# Designing a Minibinder for a DinB Family Protein

Our target was a DinB family protein from Flavobacteriaceae.

Target sequence: MLKQATNQNLEYLEDILNQLNDDQFSRSLEILSKSTIGMHVRHILEFYTCLINAVKRNDVVDYDSRVRDTSLESSTLNCLNTIQNISEFLDGVNEDIDMKLRVNYALASNKEGDETITINTSLHRELQYNIEHAVHHLAIIKIGIRSLEDSFNLDENFGVAASTIRNKNACAQ

Starting binder sequence: GSSFFSFKGINIEALIDGLEEFGYDPEEIRRMMRAFARARDLSPEEIEEFMDQVDEILEERRQ

This is the structural model for those sequences.
């Protein structure tokens, strides 16, 4: 169930948010090219929030025009509250909702700017996208956490795709 | 001297090194680097240029 996979990624985020103080969370890290752990957490949460708002408003999903909330880079408490809101909404939603998605393309033959189109999608498909998107940022966050030199407890599957976990389990039989 | 790739202040090679240390394969690394670029608010065109450099580094490492 995609709700379960989303909740697993949200639990990974909660685990690090409970281990980091706001100073570590917002620290510019050379290994991340001066970005912060908070910037990557914010990106995950903003994408999920964008999707949820589109469902609530019966609106087009447009991640590029998503509402930006810089408090999600500076406050671990605000991130935890946002996670709770995302989790509560997803518990009550039907995944079989038809939706539309705005997509930007950078075509090699079009030098005047990006083109946008609107395509058919579903909440189910966008949850799958958000799950993959989160895994990619969790992997980057893992690099940042290693660089803090503090002892942190991370699940071995933190930032690991579900397909990779299945392959490891199949080989163990 | 060591060489490195830099795009808009991003040290692409250092990030790829970190991901490789965790055992991610090149296709996973490509997707993770794209997510990084998007988090830095690069435009779609800038992301494509960034990914060209990522691909160049990954290709060099396949020897």
């Amino acid at each position: 169930m995609l709700k379960q996979a989303t909740n697993q990624n949200l639990e990974y985020l909660e685990d690090i948010l409970n281990q980091l103080n706001d100073d570590q969370f917002s620290r510019s890290l050379e290994i991340l090219s001066k970005s912060t752990i908070g910037m990557h957490v914010r990106h995950i949460l903003e994408f999920y929030t964008c999707l949820i708002n589109a469902v609530k408003r019966n609106d087009v999903v447009d991640y590029d025009s998503r509402v930006r909330d810089t408090s999600l880079e500076s406050s671990t408490l605000n991130c935890l509250n946002t996670i709770q809101n995302i989790s509560e909404f997803l518990d009550g939603v039907n995944e079989d909702i038809d939706m539309k998605l705005r997509v930007n393309y950078a075509l090699a033959s079009n030098k005047e700017g990006d083109e946008t189109i609107t395509i058919n999608t579903s909440l189910h498909r966008e949850l799958q996208y958000n799950i993959e998107h989160a895994v990619h940022h969790l992997a980057i966050i893992k690099i940042g956490i290693r660089s803090l030199e503090d002892s942190f407890n991370l699940d071995e599957n933190f930032g690991v795709a579900a397909s990779t976990i299945r392959n490891k389990n199949a080989c163990a039989q | 001297g060591s060489s490195f790739f830099s795009f808009k202040g991003i040290n692409i090679e250092a990030l790829i090194d970190g991901l490789e240390e965790f055992g991610y394969d090149p296709e996973e690394i490509r997707r993770m680097m794209r997510a990084f670029a998007r988090a830095r608010d690069l435009s779609p065109e800038e992301i494509e240029e960034f990914m060209d450099q990522v691909d160049e580094i990954l290709e060099e490492r396949r020897q």

Everything said here about structures and binding outcomes comes from computational prediction, and none of it was measured.

## 1. N11→Q

We began with N11→Q, in a binder loop, and the predicted hold on the target was neither tighter nor looser. The asparagine had made a backbone hydrogen bond to target S33, and glutamine did the same. A bond through the backbone can be indifferent to side-chain length, which may explain the tie. The starting design remained the running best.

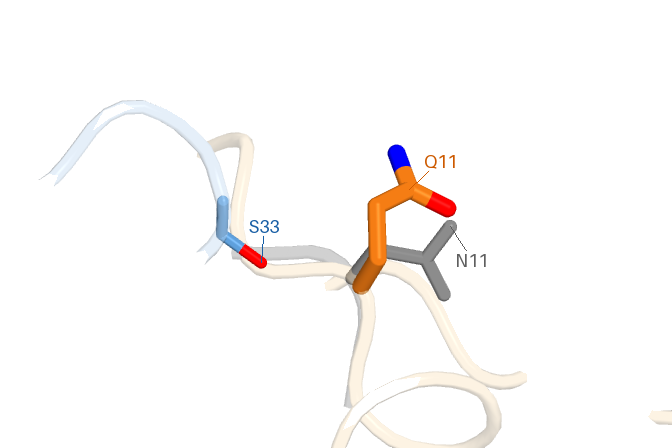
N11→Q beside target S33, with the old side chain in gray, the new one in orange and the target's residues in blue. The close-ups each come from a single predicted structure, whose polar contacts are dashed; the description keeps to bonds found in a majority of the models.

## 2. L15→R

Next came L15→R, in the binder's first helix, a predicted regression from the running best. Leucine had rested against target L32, one hydrophobic side chain on another. With arginine, the binder could not be placed reliably, perhaps because a long, charged group suited that greasy contact poorly.

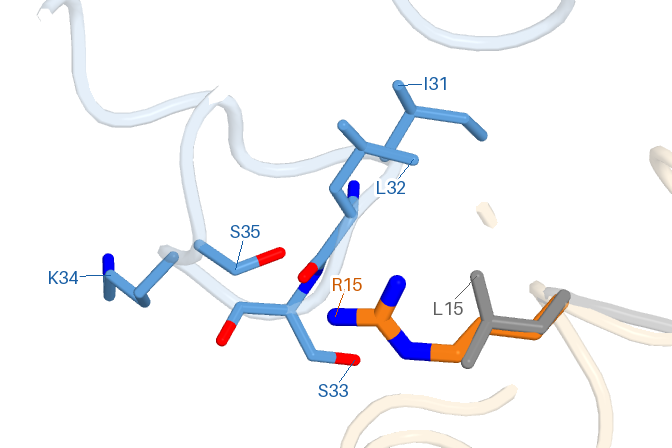
L15→R, laid onto the earlier design's pose, near target I31, L32 and S33.

## 3. F36→D

With F36→D, in the binder's second helix, predicted binding went down. The phenylalanine ring had lain against target L32, H40 and I140, bridging a loop and two helices. The aspartate variant had no dependable binding position. Burying a carboxylate among largely nonpolar neighbors is costly, and that probably added to the loss of the ring.

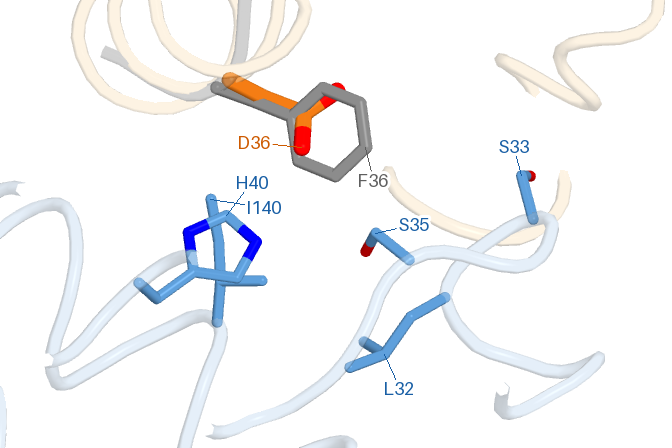
F36→D among target L32, H40 and I140.

## 4. F36→Q

Computed binding by the F36→Q variant trailed that of the running best. Here a neutral amide replaced the same ring, and the binder's placement was again uncertain. So charge could hardly be the whole story: target L32, H40 and I140 seemed to prefer a broad, nonpolar partner.

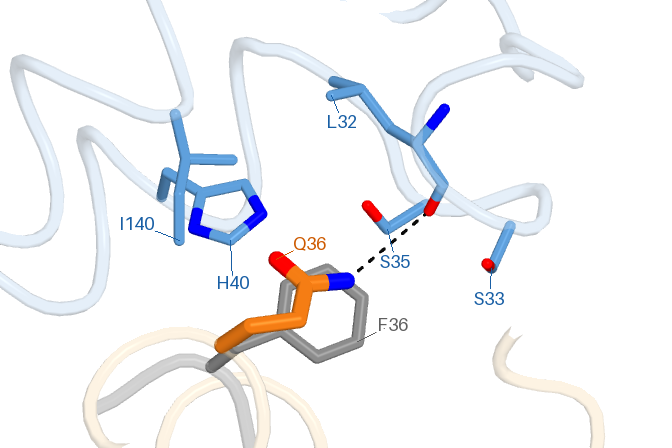
F36→Q with target L32, H40 and I140.

## 5. F36→L

For F36→L, predicted affinity was compromised. Leucine kept this binder position hydrophobic, yet no convincing complex emerged. What aspartate, glutamine and leucine all lacked was a large, flat ring, which suggested that size and shape mattered in spanning target L32, H40 and I140. The binder kept F36.

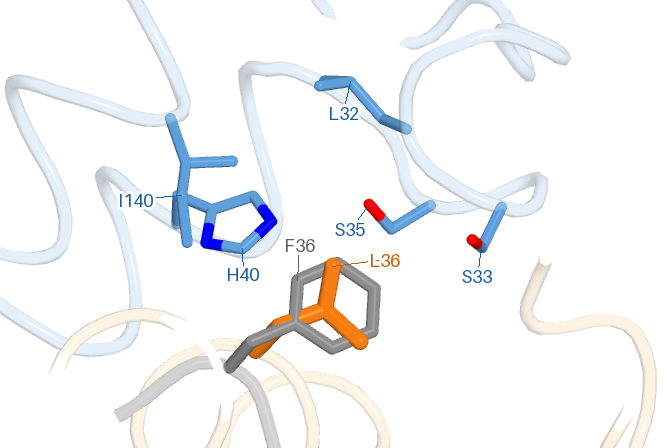
F36→L beside target L32, H40 and I140.

## 6. G18→V

If tested, G18→V was expected to come out behind the running best. This glycine, in the binder's first helix, had only grazed target I143. A branched valine might have crowded the interface, but the variant's position was too uncertain for contacts to settle the matter.

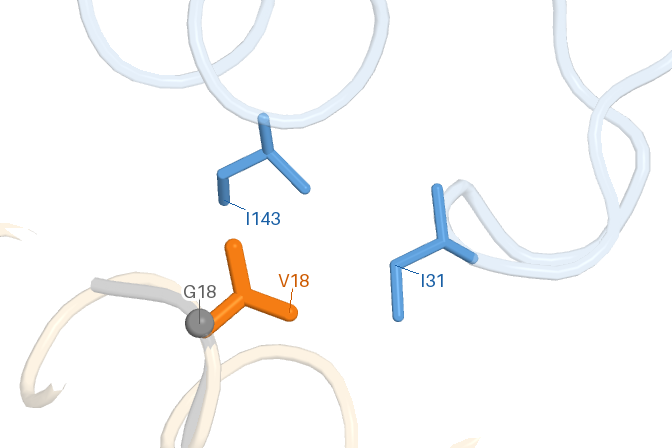
G18→V, overlaid on the earlier design's pose, with target I31 and I143.

## 7. Y24→Q

The next change was Y24→Q, and the modelled hold on the target was looser. From the loop between the binder's first two helices, tyrosine had leaned on target A139 and G159 while hydrogen-bonding to target K142 and the G159 backbone. Glutamine gave no trustworthy arrangement. It can form hydrogen bonds too, but presumably lacked the ring's reach and packing surface.

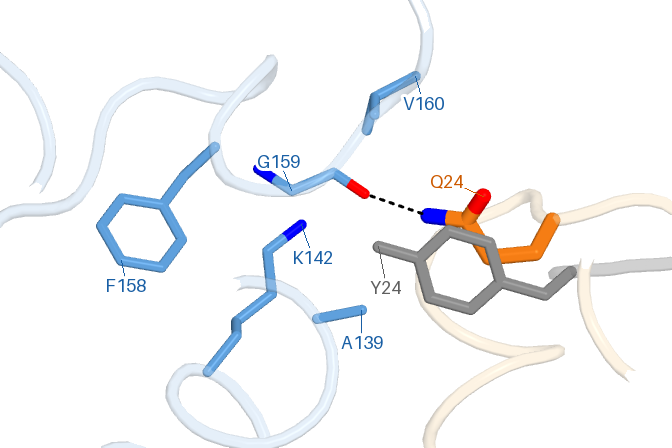
Y24→Q near target A139, K142 and G159.

## 8. R40→K

Then came R40→K, in the binder's second helix, with essentially no predicted difference from the running best. Arginine had hydrogen-bonded to the backbone of target S33, whereas lysine merely brushed target S33 and S35. That bond apparently contributed little, at least while the positive charge remained. The running best retained arginine.

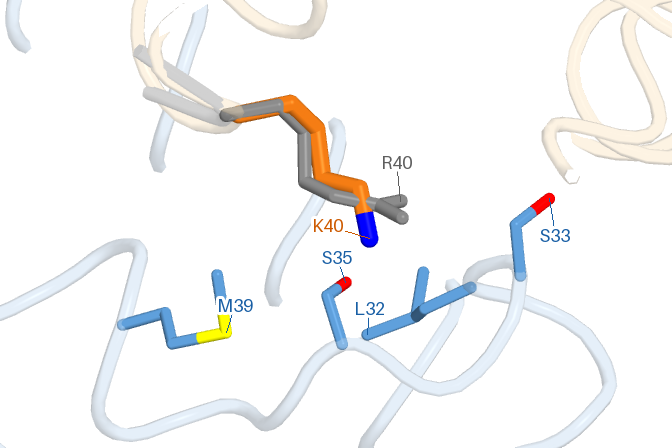
R40→K alongside target S33 and S35.

## 9. F22→H

With F22→H, in the binder's first helix, computed binding fell. Phenylalanine had pressed against target K142, I143 and R146, while histidine left the docking unresolved. Its smaller, more polar ring may have given up packing without offering a negative charge to those basic neighbors.

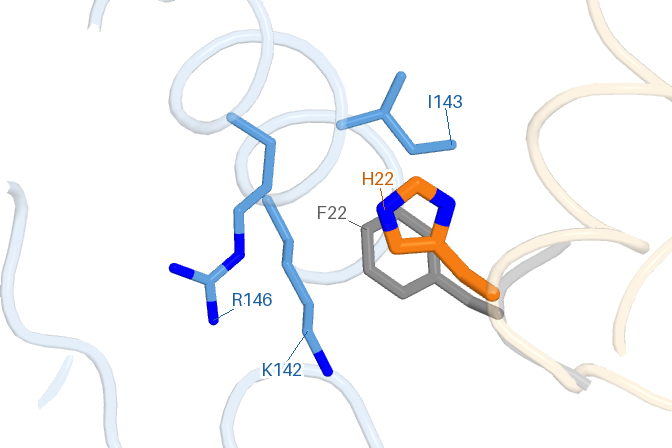
F22→H facing target K142, I143 and R146.

## 10. A35→M

Predicted binding by the A35→M variant fell short of that of the running best, still the starting design. Alanine, in the binder's second helix, had sat against target H137, and with methionine no reliable fit was found. Where a methyl group already reached the target, there was probably little room for more.

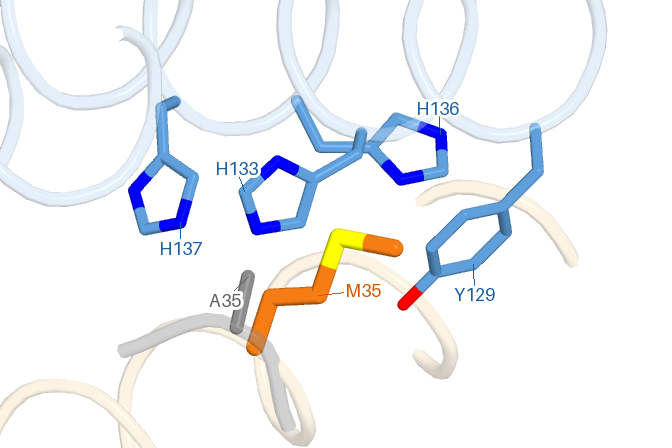
A35→M among target Y129, H133, H136 and H137.

## 11. F22→E

For F22→E, predicted affinity was improved. Where phenylalanine had offered only packing against target K142, I143 and R146, glutamate still lay along K142 and formed salt bridges with both K142 and R146. Matching the charge of this patch plausibly repaid the loss of the ring, as histidine could not. This variant became the running best.

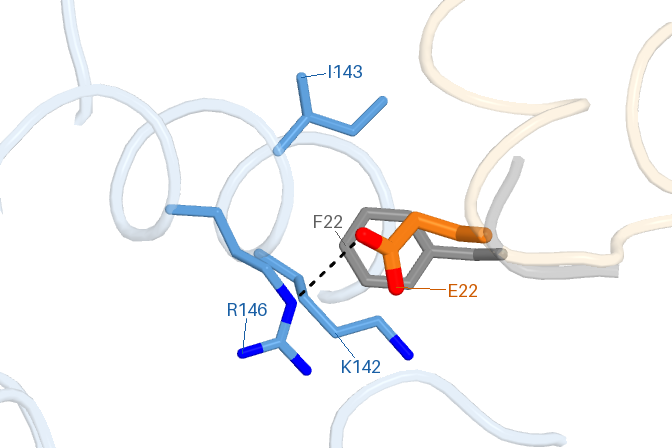
F22→E with target K142, I143 and R146.

## 12. R31→H

Put to the test, R31→H was expected to come out ahead of the running best. In the binder's second helix, arginine and histidine both packed against target H136, so the contacts did not explain the gain. A compact, mostly neutral ring may simply have been easier to settle there than a flexible, charged chain. The binder carried H31 forward alongside E22.

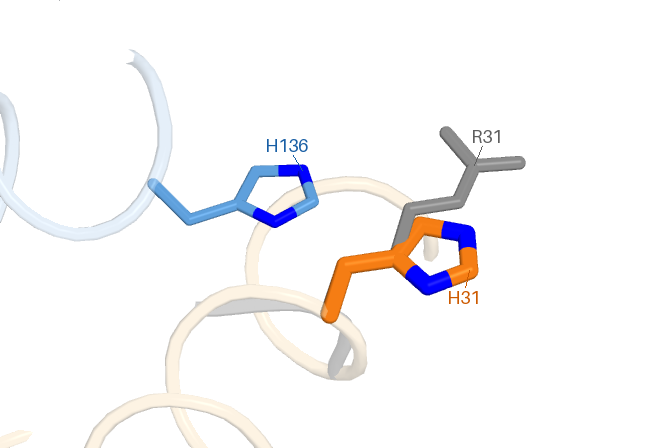
R31→H next to target H136.

## 13. F36→L

This step repeated F36→L, now on the binder carrying E22 and H31, and the predicted hold was far looser. Phenylalanine had touched target L32, S35, H40 and I140; leucine retained only H40. Elsewhere, binder R38 lost its salt bridge to target D64, and binder R40 came away from target M39.

There was new packing too, of binder M32, A39 and R40 against target I140, H40 and S35 respectively, but it evidently did not compensate. The ring seemed to organize the interface around it, and it stayed.

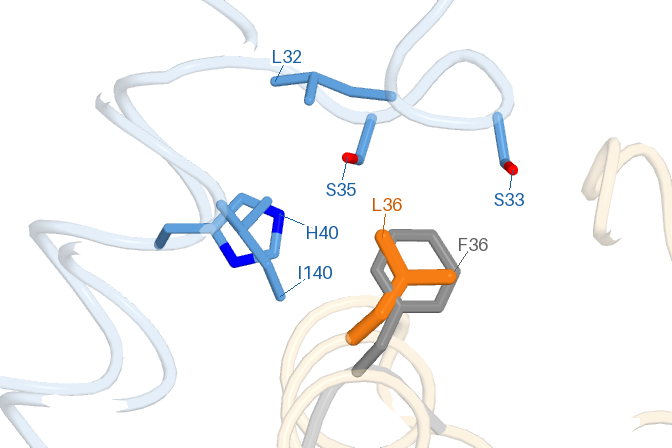
F36→L amid target L32, S35, H40 and I140.

## 14. L15→F

Next was L15→F, a large predicted regression from the running best. Leucine's contact with target L32 gave way to a complex that could not be modelled with confidence. Since both arginine and phenylalanine fared poorly at this spot in the binder's first helix, the likely requirement was leucine's size and shape, beyond hydrophobicity alone. The binder kept L15.

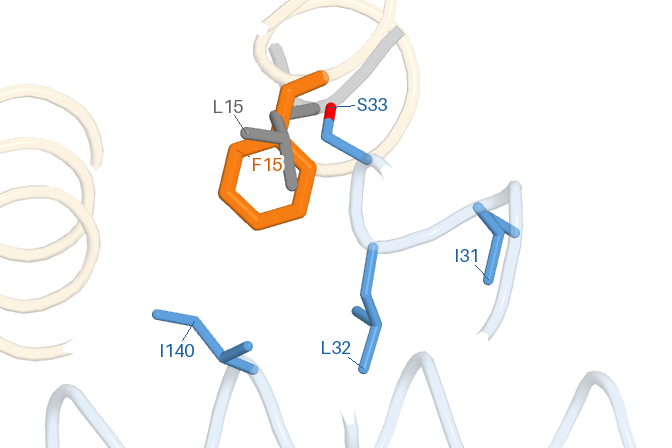
L15→F near target I31, L32, S33 and I140.

## 15. G18→V

With G18→V, this time added to the binder's E22 and H31, predicted binding went down. Where glycine had hardly reached target I143, valine nestled against target I31 and I143. Binder L15, M32 and A39 also gained contacts, with target S33, I140 and M39 respectively.

But consider the price: binder L19 left target A139, and binder E22 lost both its packing and its salt bridge with target K142. The extra bulk may have nudged the first helix away from more valuable interactions. Glycine stayed.

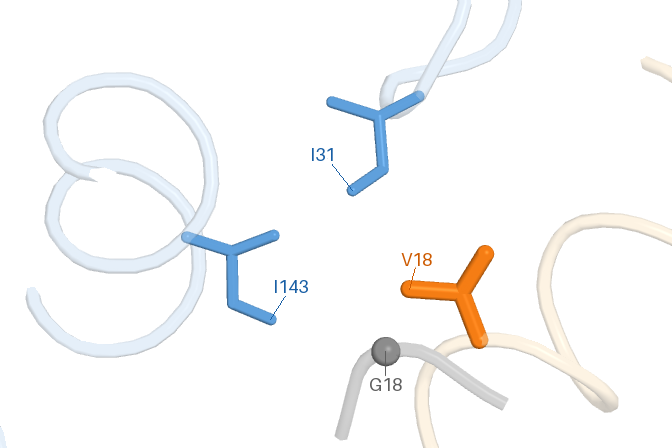
G18→V beside target I31 and I143.

## 16. A39→L

Modelled binding by the A39→L variant surpassed that of the running best. From the binder's second helix, alanine had reached only target H43, while leucine reached target M39, H40, H43 and H137. Binder F36 also picked up target S33, although binder R40 lost its packing against target M39. Leucine appeared to fill space that alanine had left empty, and the change was kept.

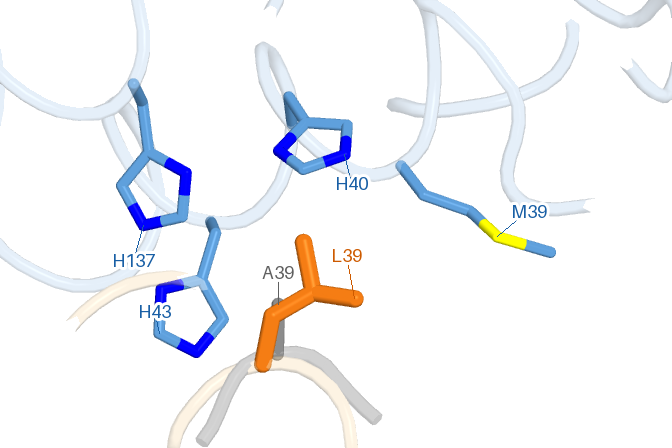
A39→L among target M39, H40, H43 and H137.

## What the predictions favored

The overall best design carried F22→E/R31→H/A39→L. It was predicted to bind far better than the starting design, and its interface was modelled with confidence.

Final binder sequence: GSSFFSFKGINIEALIDGLEEEGYDPEEIRHMMRAFARLRDLSPEEIEEFMDQVDEILEERRQ

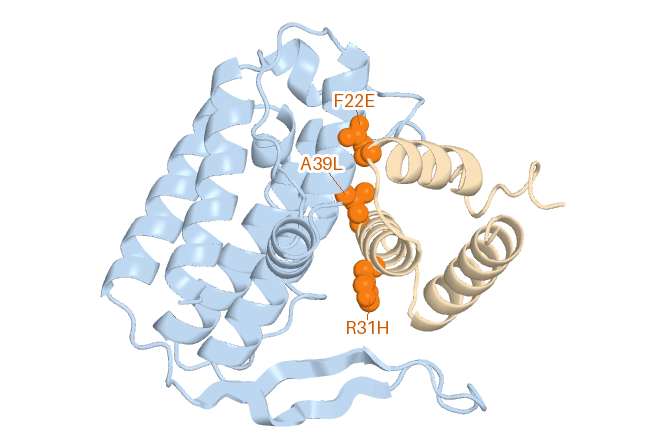
The whole final complex, with the target in pale blue, the binder in pale orange and the side chains that differ from the start as orange spheres.

So what did this target want? The predictions favored a closely fitted nonpolar center on the binder: an aromatic ring at 36, leucine at 15 against target L32, and leucine at 39 among the target's histidines. Around that center, they favored an acidic residue at binder position 22 facing target K142 and R146, tyrosine at 24 for both packing and hydrogen bonding, and histidine at 31 against target H136.

Binder L19, E28, M32, R38 and P44 also made contacts but were never varied, so their preferences remained open. Binder positions 11 and 40 tolerated conservative changes.

As for what to avoid, the predictions went against removing the binder's rings at 24 and 36, placing histidine at 22, or adding bulk at 15, 18 and 35. They favored a larger side chain only where it seemed to have room, and a new charge where the target offered the opposite one.